User: The target is a BlaI/MecI/CopY family transcriptional regulator from Clostridioides difficile.

Target sequence: MCLKKLSKLELVIMKFIWNLDIKTNSYEIIDYMKEEHNLPEKVALKTLSKLSKKRFLYVQETGKCMYYTVAIKEKAYLKLFFKRFCTFLDINSKYAFSF

Starting nanobody binder, numbered sequentially along the chain: QVQLVESGGGLVQAGDSLRLSCAASGRTSDIAAVAWFRQAPGKEREFVAAIFLIFESAYYADSVRGRFTISKDNAKNTVNLRMNSLKSEDTAIYYCAAVLYENLFGPYSSRKYLYWGQGTQVTVSS

Backbone model:
């Protein structure tokens, strides 16, 4: 599976969603990004669309609300980082499972 | 397009502490991880420690675990290696290296090289 690189802005949003550890609606994400990062709503929504297209998030419309769920958990992404790092450096794979 | 400069090496006595710094310049946003390696005379270069910058997650070789600490200094844009309880066996040239995102996430890329610093000598006398 080819995992896509997260941009700086994408990572900011993903860190927020990962730290919540719950299903999150778009208004909660937009409010956080506006208050904590002075990010306009349009930019936040565009970034969420990119994250969904990269398969980091699933979007679900339930009733009149849009919800986002984590498709790739933070620890899973970190483990993949470590596995690829070890493979790239030709280091014993047992480091891939030590956190 | 990424340049690394190590600093902080020197001559110390066994039991002393020393702090190495790895300063990155150029396209530093492309860096996913920074690692320290060392090479003693007549020996193969060995892994010492690494940090994944976006997670600030640290990893260590068994020989240095508990004595060395790798960390990121966001204010100075450096990666530091704090070396405590130094032993004569720690004598080596220490290199920092950058691992780029394209090294990790380029499924069709054959790029296999690190950006290396020039190294800094650490000598631990008995």
């Amino acid at each position: 599976m080819c995992l896509k690189k997260l941009s700086k802005l994408e990572l900011v949003i993903m860190k927020f969603i990962w730290n919540l550890d719950i299903k999150t609606n778009s208004y909660e994400i937009i409010d956080y990004m506006k208050e904590e990062h002075n990010l306009p709503e349009k930019v936040a929504l565009k970034t969420l669309s990119k994250l969904s297209k990269k398969r980091f998030l699933y979007v679900q419309e339930t009733g009149k609300c849009m919800y986002y769920t984590v498709a790739i958990k933070e620890k899973a992404y970190l483990k993949l980082f470590f596995k690829r790092f070890c493979t790239f450096l030709d280091i014993n794979s047992k480091y891939a499972f030590s956190f | 397009q990424v340049q690394l400069v190590e600093s902080g090496g020197g001559l110390v006595q066994a039991g002393d502490s020393l702090r190495l710094s790895c300063a990155a310049s150029g396209r530093t946003s492309d860096i996913a991880a920074v690692a320290w390696f060392r090479q003693a005379p007549g020996k193969e270069r060995e892994f010492v420690a690494a940090i994944f910058l976006i997670f600030e997650s640290a990893y260590y070789a068994d020989s240095v675990r508990g004595r060395f600490t790798i960390s990121k200094d966001n204010a100075k844009n450096t990666v530091n290696l704090r070396m405590n309880s130094l032993k004569s066996e720690d004598t080596a040239i220490y290199y920092c290296a950058a691992v780029l995102y394209e090294n990790l996430f380029g499924p069709y890329s054959s790029r296999k090289y690190l950006y290396w610093g020039q190294g800094t000598q650490v000598t631990v006398s008995s």

Reply: Every structure here, and every gain, loss or lack of change in binding, is computed rather than measured.

User: What does Phe52His/Leu104Lys do to the binder?

Reply: It is predicted to impair binding severely. Phe52 in CDR2 starts against target Leu78, Phe81, Phe82 and Phe85, while Leu104 in CDR3 meets target Phe81, Arg84 and Phe85. The candidate has no reliable pose. Polar and charged side chains probably suit this oily surface poorly, and the starting design remains the running best.

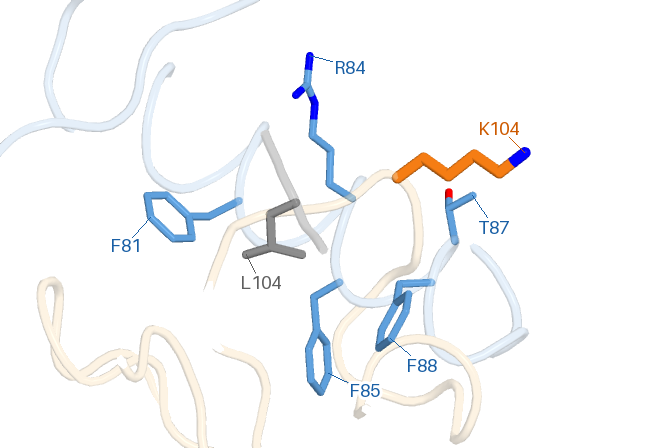
Leu104Lys is overlaid on the earlier pose near target Phe81, Arg84 and Phe85, with the old side chain gray, the new one orange and target residues blue. These views use one predicted model apiece and draw its polar contacts as dashes; the description keeps to bonds found in a majority of the models.

User: What about Phe52Met/Leu114Phe?

Reply: Computed binding goes down. Leu114 in CDR3 normally rests on target Phe88 and Leu89, but the new contacts are uncertain. Both replacements are hydrophobic, so shape may matter too: methionine lacks Phe52's flat ring, and phenylalanine may crowd position 114.

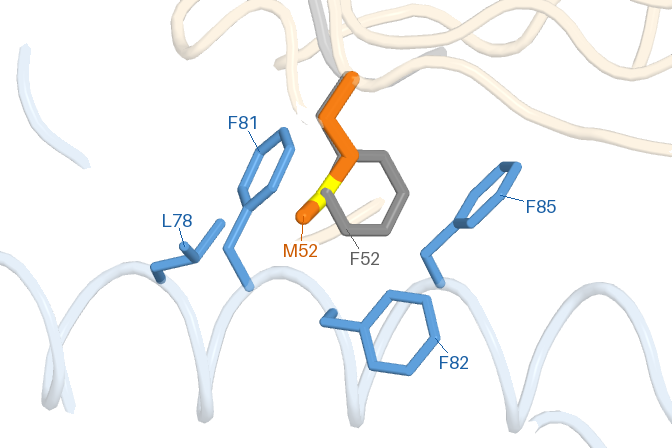
Phe52Met is shown with target Leu78, Phe81, Phe82 and Phe85.

User: And Phe52Leu/Ile54Tyr?

Reply: Predicted binding is reduced, with no dependable placement. The pair removes the ring at 52 and enlarges CDR2's Ile54, which touches target Leu11. Either could spoil the fit.

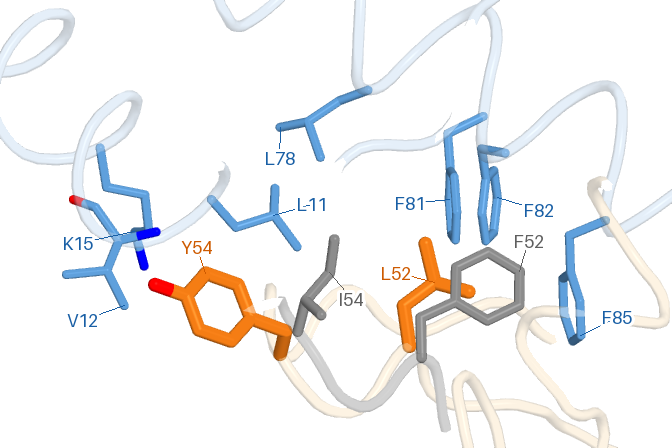
Phe52Leu/Ile54Tyr is shown near target Leu11, Leu78 and Phe81.

User: How does Tyr108Gln fare?

Reply: It is predicted to improve binding and becomes the running best. Neither side chain at this CDR3 position touches the target consistently, so the contacts do not explain the gain.

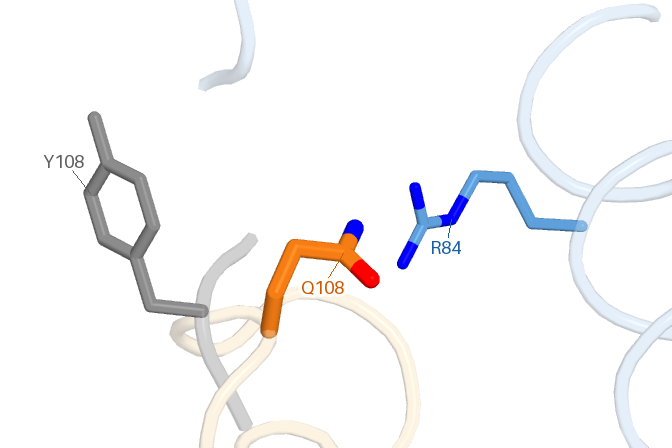
Tyr108Gln is shown near target Arg84, with the old binder overlaid on the new pose.

User: What happens with Phe55Leu/Gly106Glu?

Reply: Computed binding falls, and the pose is uncertain. Phe55 in CDR2 covers target Leu11, Trp18, Glu74, Tyr77, Leu78 and Phe81, while Gly106 in CDR3 has no stable contact. Leucine may lack the reach, or glutamate may restrict the loop.

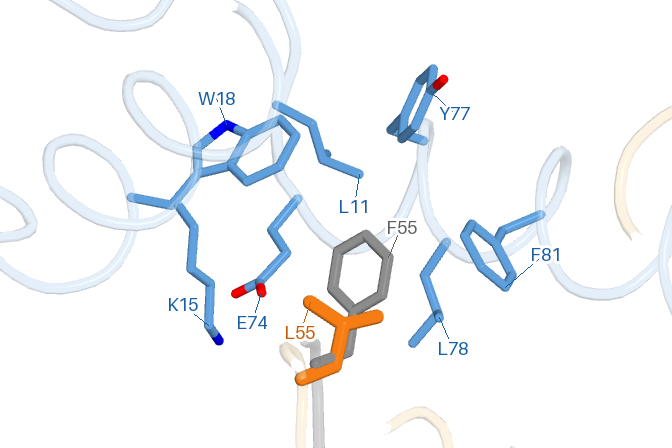
Phe55Leu is overlaid on the earlier pose near target Trp18, Glu74 and Leu78.

User: What does Ala33Met/Tyr113Asn do?

Reply: Predicted binding is improved, and both mutations are kept. In CDR1, Ala33 reaches only target Phe85, whereas methionine also reaches Phe81, plausibly filling space between the rings. Position 113 in CDR3 gives up a faint contact with target Phe88. Elsewhere, binder Ile54 gains a backbone hydrogen bond to target Lys15, while binder Phe52 leaves target Phe82 and Phe85. Neither mutation can take sole credit.

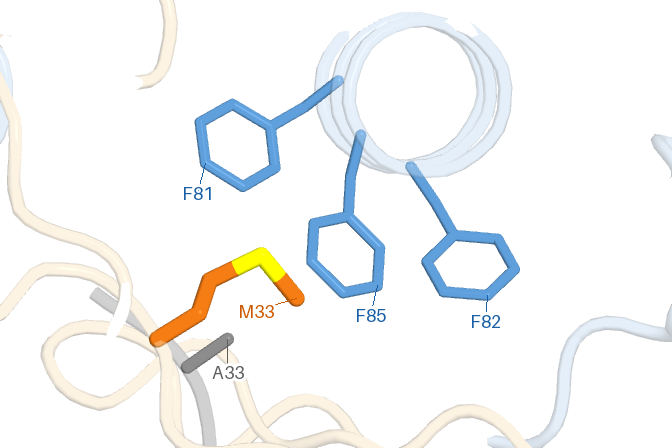
Ala33Met is shown with target Phe81, Phe82 and Phe85.

User: And Phe55Met/Phe105Tyr?

Reply: Computed binding goes up, making this the running best. Met55 retains target Lys15, Trp18, Glu74 and Leu78 but loses Leu11, so a long, flexible chain seems able to replace the ring. In CDR3, Tyr105 lies against target Lys5 and Arg84, as phenylalanine does. Binder Tyr101 and Leu104 pick up target Lys5 and Phe85, respectively, so the benefit may be indirect.

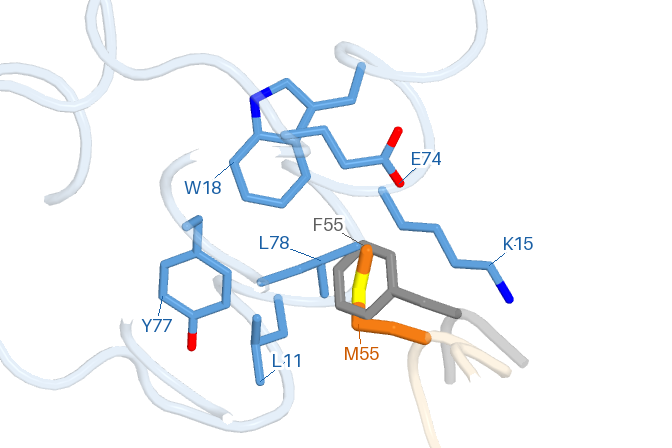
Phe55Met is shown with target Lys15, Trp18, Glu74 and Leu78.

User: What about Asn103Asp/Leu104Val?

Reply: Predicted binding is essentially unchanged, so the pair is not adopted. Position 103 in CDR3 stays against target Phe88. Val104 keeps target Phe81 and Arg84 and adds a backbone hydrogen bond to Arg84, but the shorter chain misses Phe85 and Phe88. These changes may cancel.

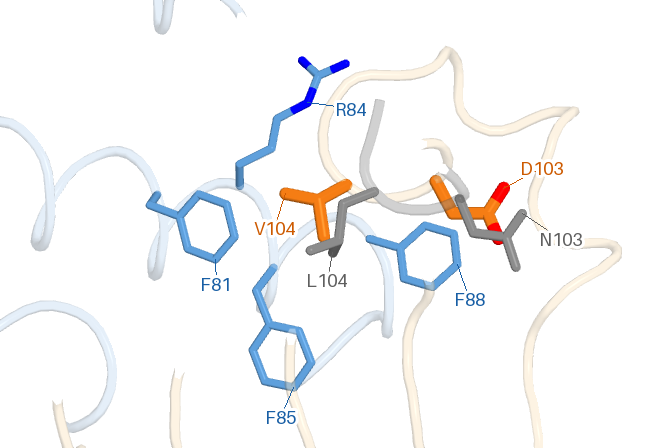
Asn103Asp/Leu104Val is shown with target Phe81, Arg84, Phe85 and Phe88.

User: How does Leu104Ile compare?

Reply: It is predicted to improve binding and is carried forward. Like valine, isoleucine loses target Phe88 and makes the backbone hydrogen bond to Arg84, but it holds Phe85 as well as Phe81. Binder Tyr105 now meets target Leu3 and hydrogen-bonds to the backbone of Leu6. Isoleucine may combine valine's branching with enough length to span the rings.

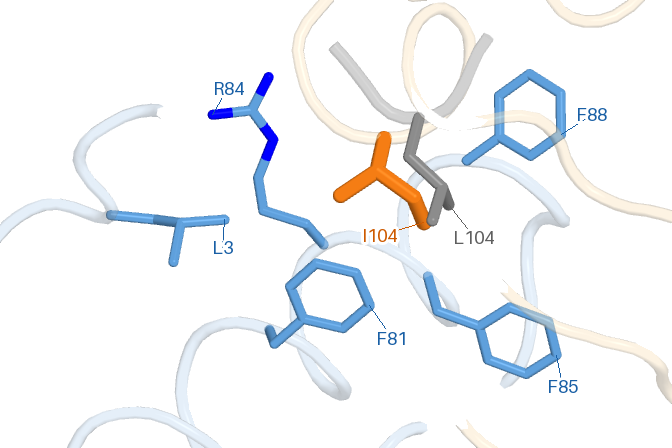
Leu104Ile is shown with target Leu3, Phe81, Arg84, Phe85 and Phe88.

User: What does Ile54Arg/Leu114Val do?

Reply: Computed binding drops sharply, leaving no trustworthy pose. Ile54 sits against target Lys8 and Leu11, with its backbone bonded to Lys15, so arginine could be repelled by those lysines. Valine may also fall short of Leu114's partners, target Phe88 and Leu89.

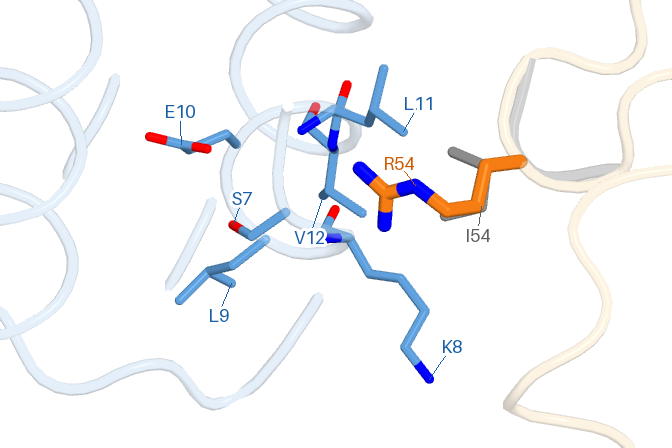
Ile54Arg is overlaid on the earlier pose near target Lys8, Leu11 and Val12.

User: And Leu100Gly/Ser109Thr?

Reply: Predicted binding is improved, and the pair joins the running best. Neither CDR3 position holds a lasting target contact before or after. However, binder Gln108 now touches target Arg84 and hydrogen-bonds to its backbone, and binder Ile54 reaches target Val12. The loop may be settling differently.

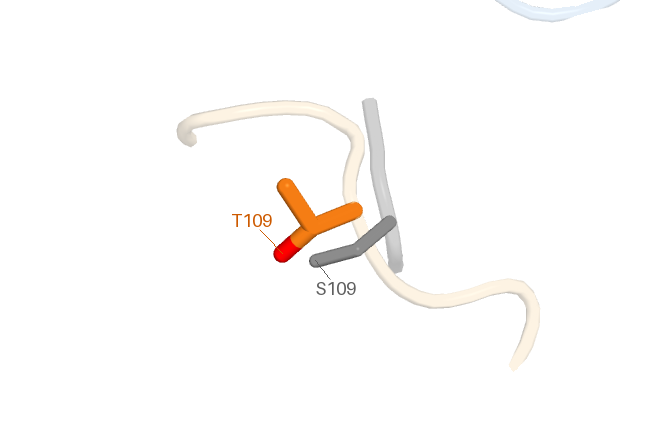
Ser109Thr is shown, with no target residue close enough to draw.

User: What happens with Asn103Ser/Ile104Lys?

Reply: It is predicted to impair binding greatly. The pose shifts, and position 103 trades target Phe88 for Ser7. Lys104 loses isoleucine's hold on target Phe81, Arg84 and Phe85. A positive charge probably fits badly between aromatic rings and an arginine, though the serine may contribute.

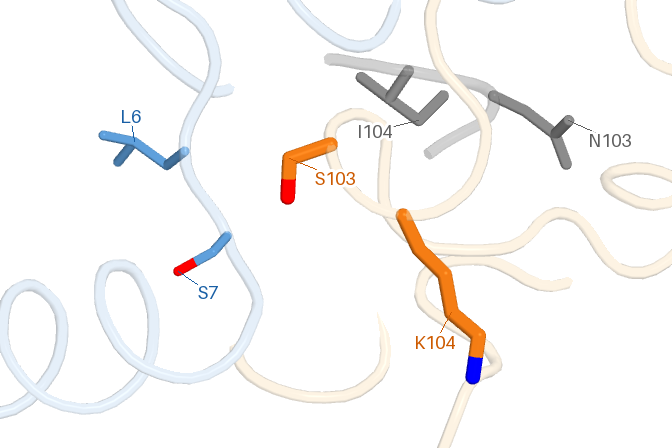
Asn103Ser/Ile104Lys is shown near target Leu6 and Ser7, with the old binder overlaid on the new pose.

User: What about Ser29Gly?

Reply: Computed binding holds about level, and the running best keeps serine. This CDR1 residue hydrogen-bonds to target Lys8 through its backbone, which glycine does too, so the side chain appears dispensable.

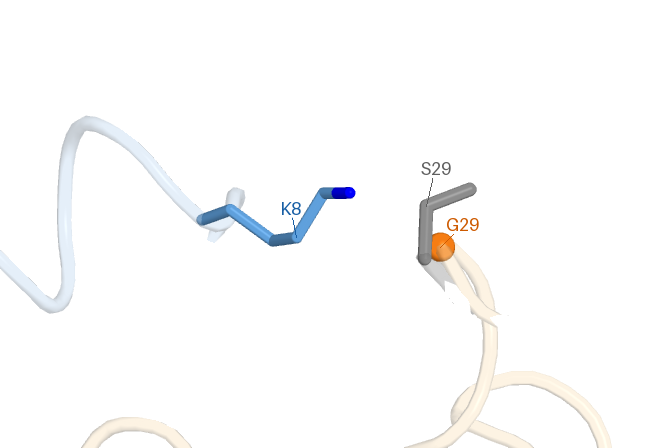
Ser29Gly is shown with target Lys8.

User: How does Phe52Leu/Ser57Asp fare?

Reply: Predicted binding is greatly reduced, and no clear pose emerges. In the running best, Phe52 meets target Leu11, Leu78 and Phe81, while Ser57 in CDR2 lies against target Leu78 and Phe99. Losing the ring and placing a charge among nonpolar groups could both be costly.

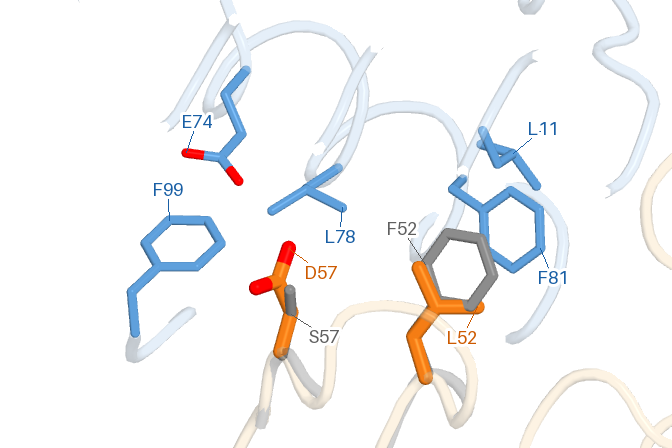
Phe52Leu/Ser57Asp is overlaid on the earlier pose near target Leu11, Leu78, Phe81 and Phe99.

User: And Val99Thr/Gly106Ser?

Reply: Computed binding goes down steeply. Val99 in CDR3 touches target Phe85 and Phe88, but threonine, with a hydroxyl in place of a methyl, keeps only Phe88. The backbone hydrogen bonds from binder positions 106 and 104 to target Arg84 both disappear. This suggests a need for a nonpolar group at 99, glycine's backbone freedom at 106, or both.

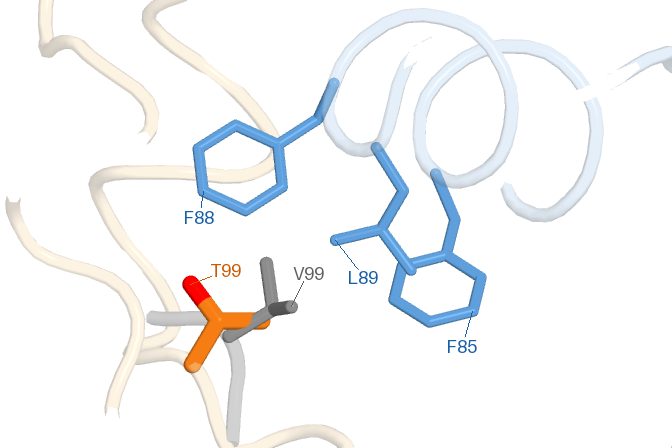
Val99Thr is shown with target Phe85, Phe88 and Leu89.

User: What does Phe52Ser/Gly106Tyr do?

Reply: It is predicted to impair binding heavily, with the placement unresolved. Serine is probably too small and polar to cover target Leu11, Leu78 and Phe81. Tyrosine adds bulk where Gly106's backbone bonds to target Arg84, possibly distorting the loop.

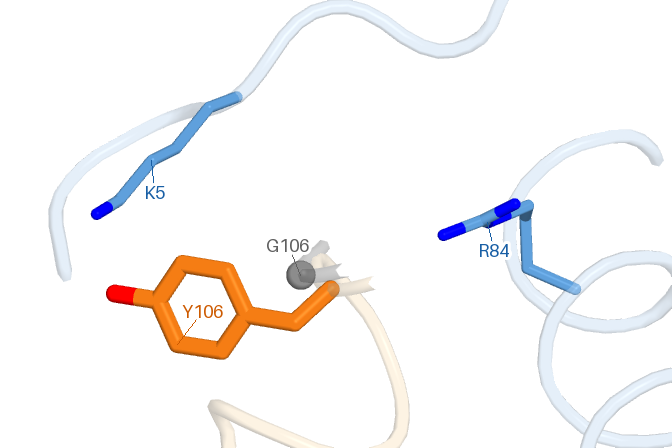
Gly106Tyr is overlaid on the earlier pose near target Lys5 and Arg84.

User: What about Ala58Gln/Arg111Ile?

Reply: Predicted binding barely moves, and neither mutation is kept. Position 58 in CDR2 loses its backbone hydrogen bond with target Ser98. In CDR3, Arg111 touches target Phe88 and bonds to its backbone, whereas isoleucine meets Asn92 instead. New contacts from binder Met33 to target Phe82 and binder Met55 to target Leu11 may compensate.

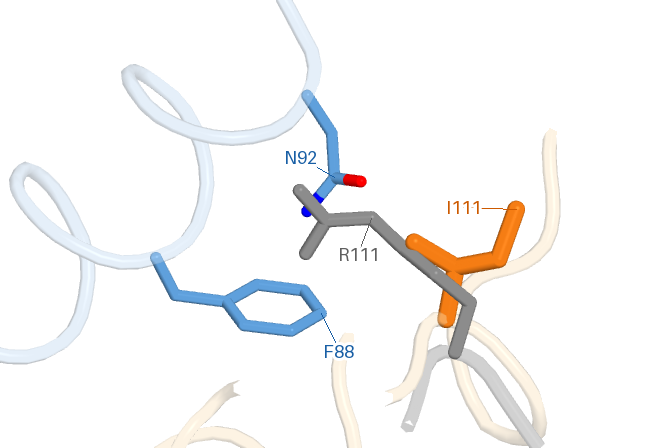
Arg111Ile is shown with target Phe88 and Asn92.

User: And Tyr59Arg/Tyr105Trp?

Reply: Computed binding falls a long way. In CDR2, Arg59 keeps target Phe82 but loses tyrosine's contact with Phe97 and its hydrogen bond to the Leu78 backbone. Trp105 lies against target Lys5, Tyr77, Leu80, Phe81 and Arg84, yet loses the hydrogen bonds to Tyr77 and the Leu6 backbone. The tyrosine hydroxyls may supply anchoring that extra bulk cannot replace.

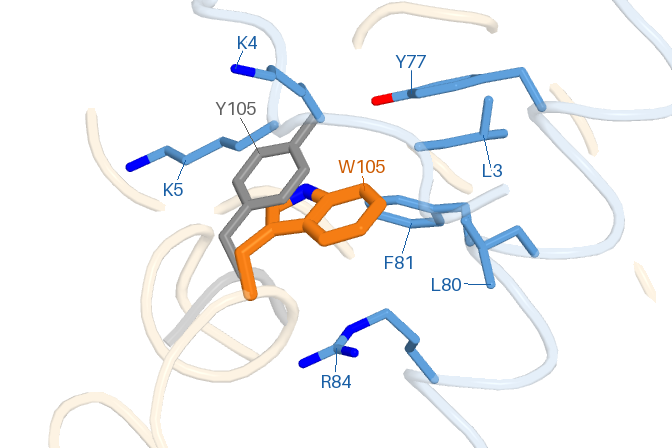
Tyr105Trp is shown with target Leu3, Lys5, Tyr77, Leu80, Phe81 and Arg84.

User: Which design comes out best overall?

Reply: It is the one carrying Ala33Met/Phe55Met/Leu100Gly/Leu104Ile/Phe105Tyr/Tyr108Gln/Ser109Thr/Tyr113Asn. Its predicted binding is far better than the starting design's, and its interface is modelled with confidence.

Its sequence is: QVQLVESGGGLVQAGDSLRLSCAASGRTSDIAMVAWFRQAPGKEREFVAAIFLIMESAYYADSVRGRFTISKDNAKNTVNLRMNSLKSEDTAIYYCAAVGYENIYGPQTSRKNLYWGQGTQVTVSS

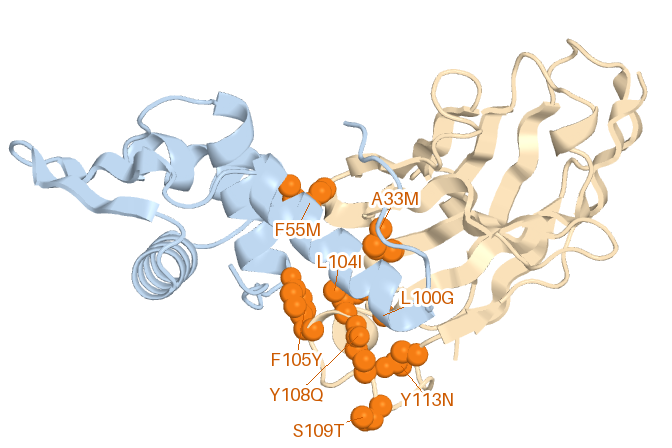
The final complex is shown with the target pale blue, the binder pale orange and side chains that differ from the start as orange spheres.

User: What does this target want from a binder?

Reply: The predictions favor well-fitted hydrophobic side chains against target Leu78, Phe81, Phe85 and Phe88. On the binder, that means methionine at 33, phenylalanine at 52, valine at 99, isoleucine at 104 and leucine at 114. Every candidate replacing Phe52 has lower predicted binding, though each carries a second mutation. Binder Ile54 and Met55 extend this nonpolar cover toward target Leu11 and Trp18.

Around that core, the predictions favor hydrogen bonds from binder tyrosines at 59 and 105, and from binder Ile104, Gly106 and Gln108 to target Arg84. CDR3 positions with little direct contact are also worth varying.

They disfavor charge at binder positions 54, 57 and 104, polar replacements at 52 and 99, and any side chain at 106. Most of this evidence comes from paired mutations, so the preference for isoleucine over leucine at 104 and glutamine over tyrosine at 108 is the most directly supported.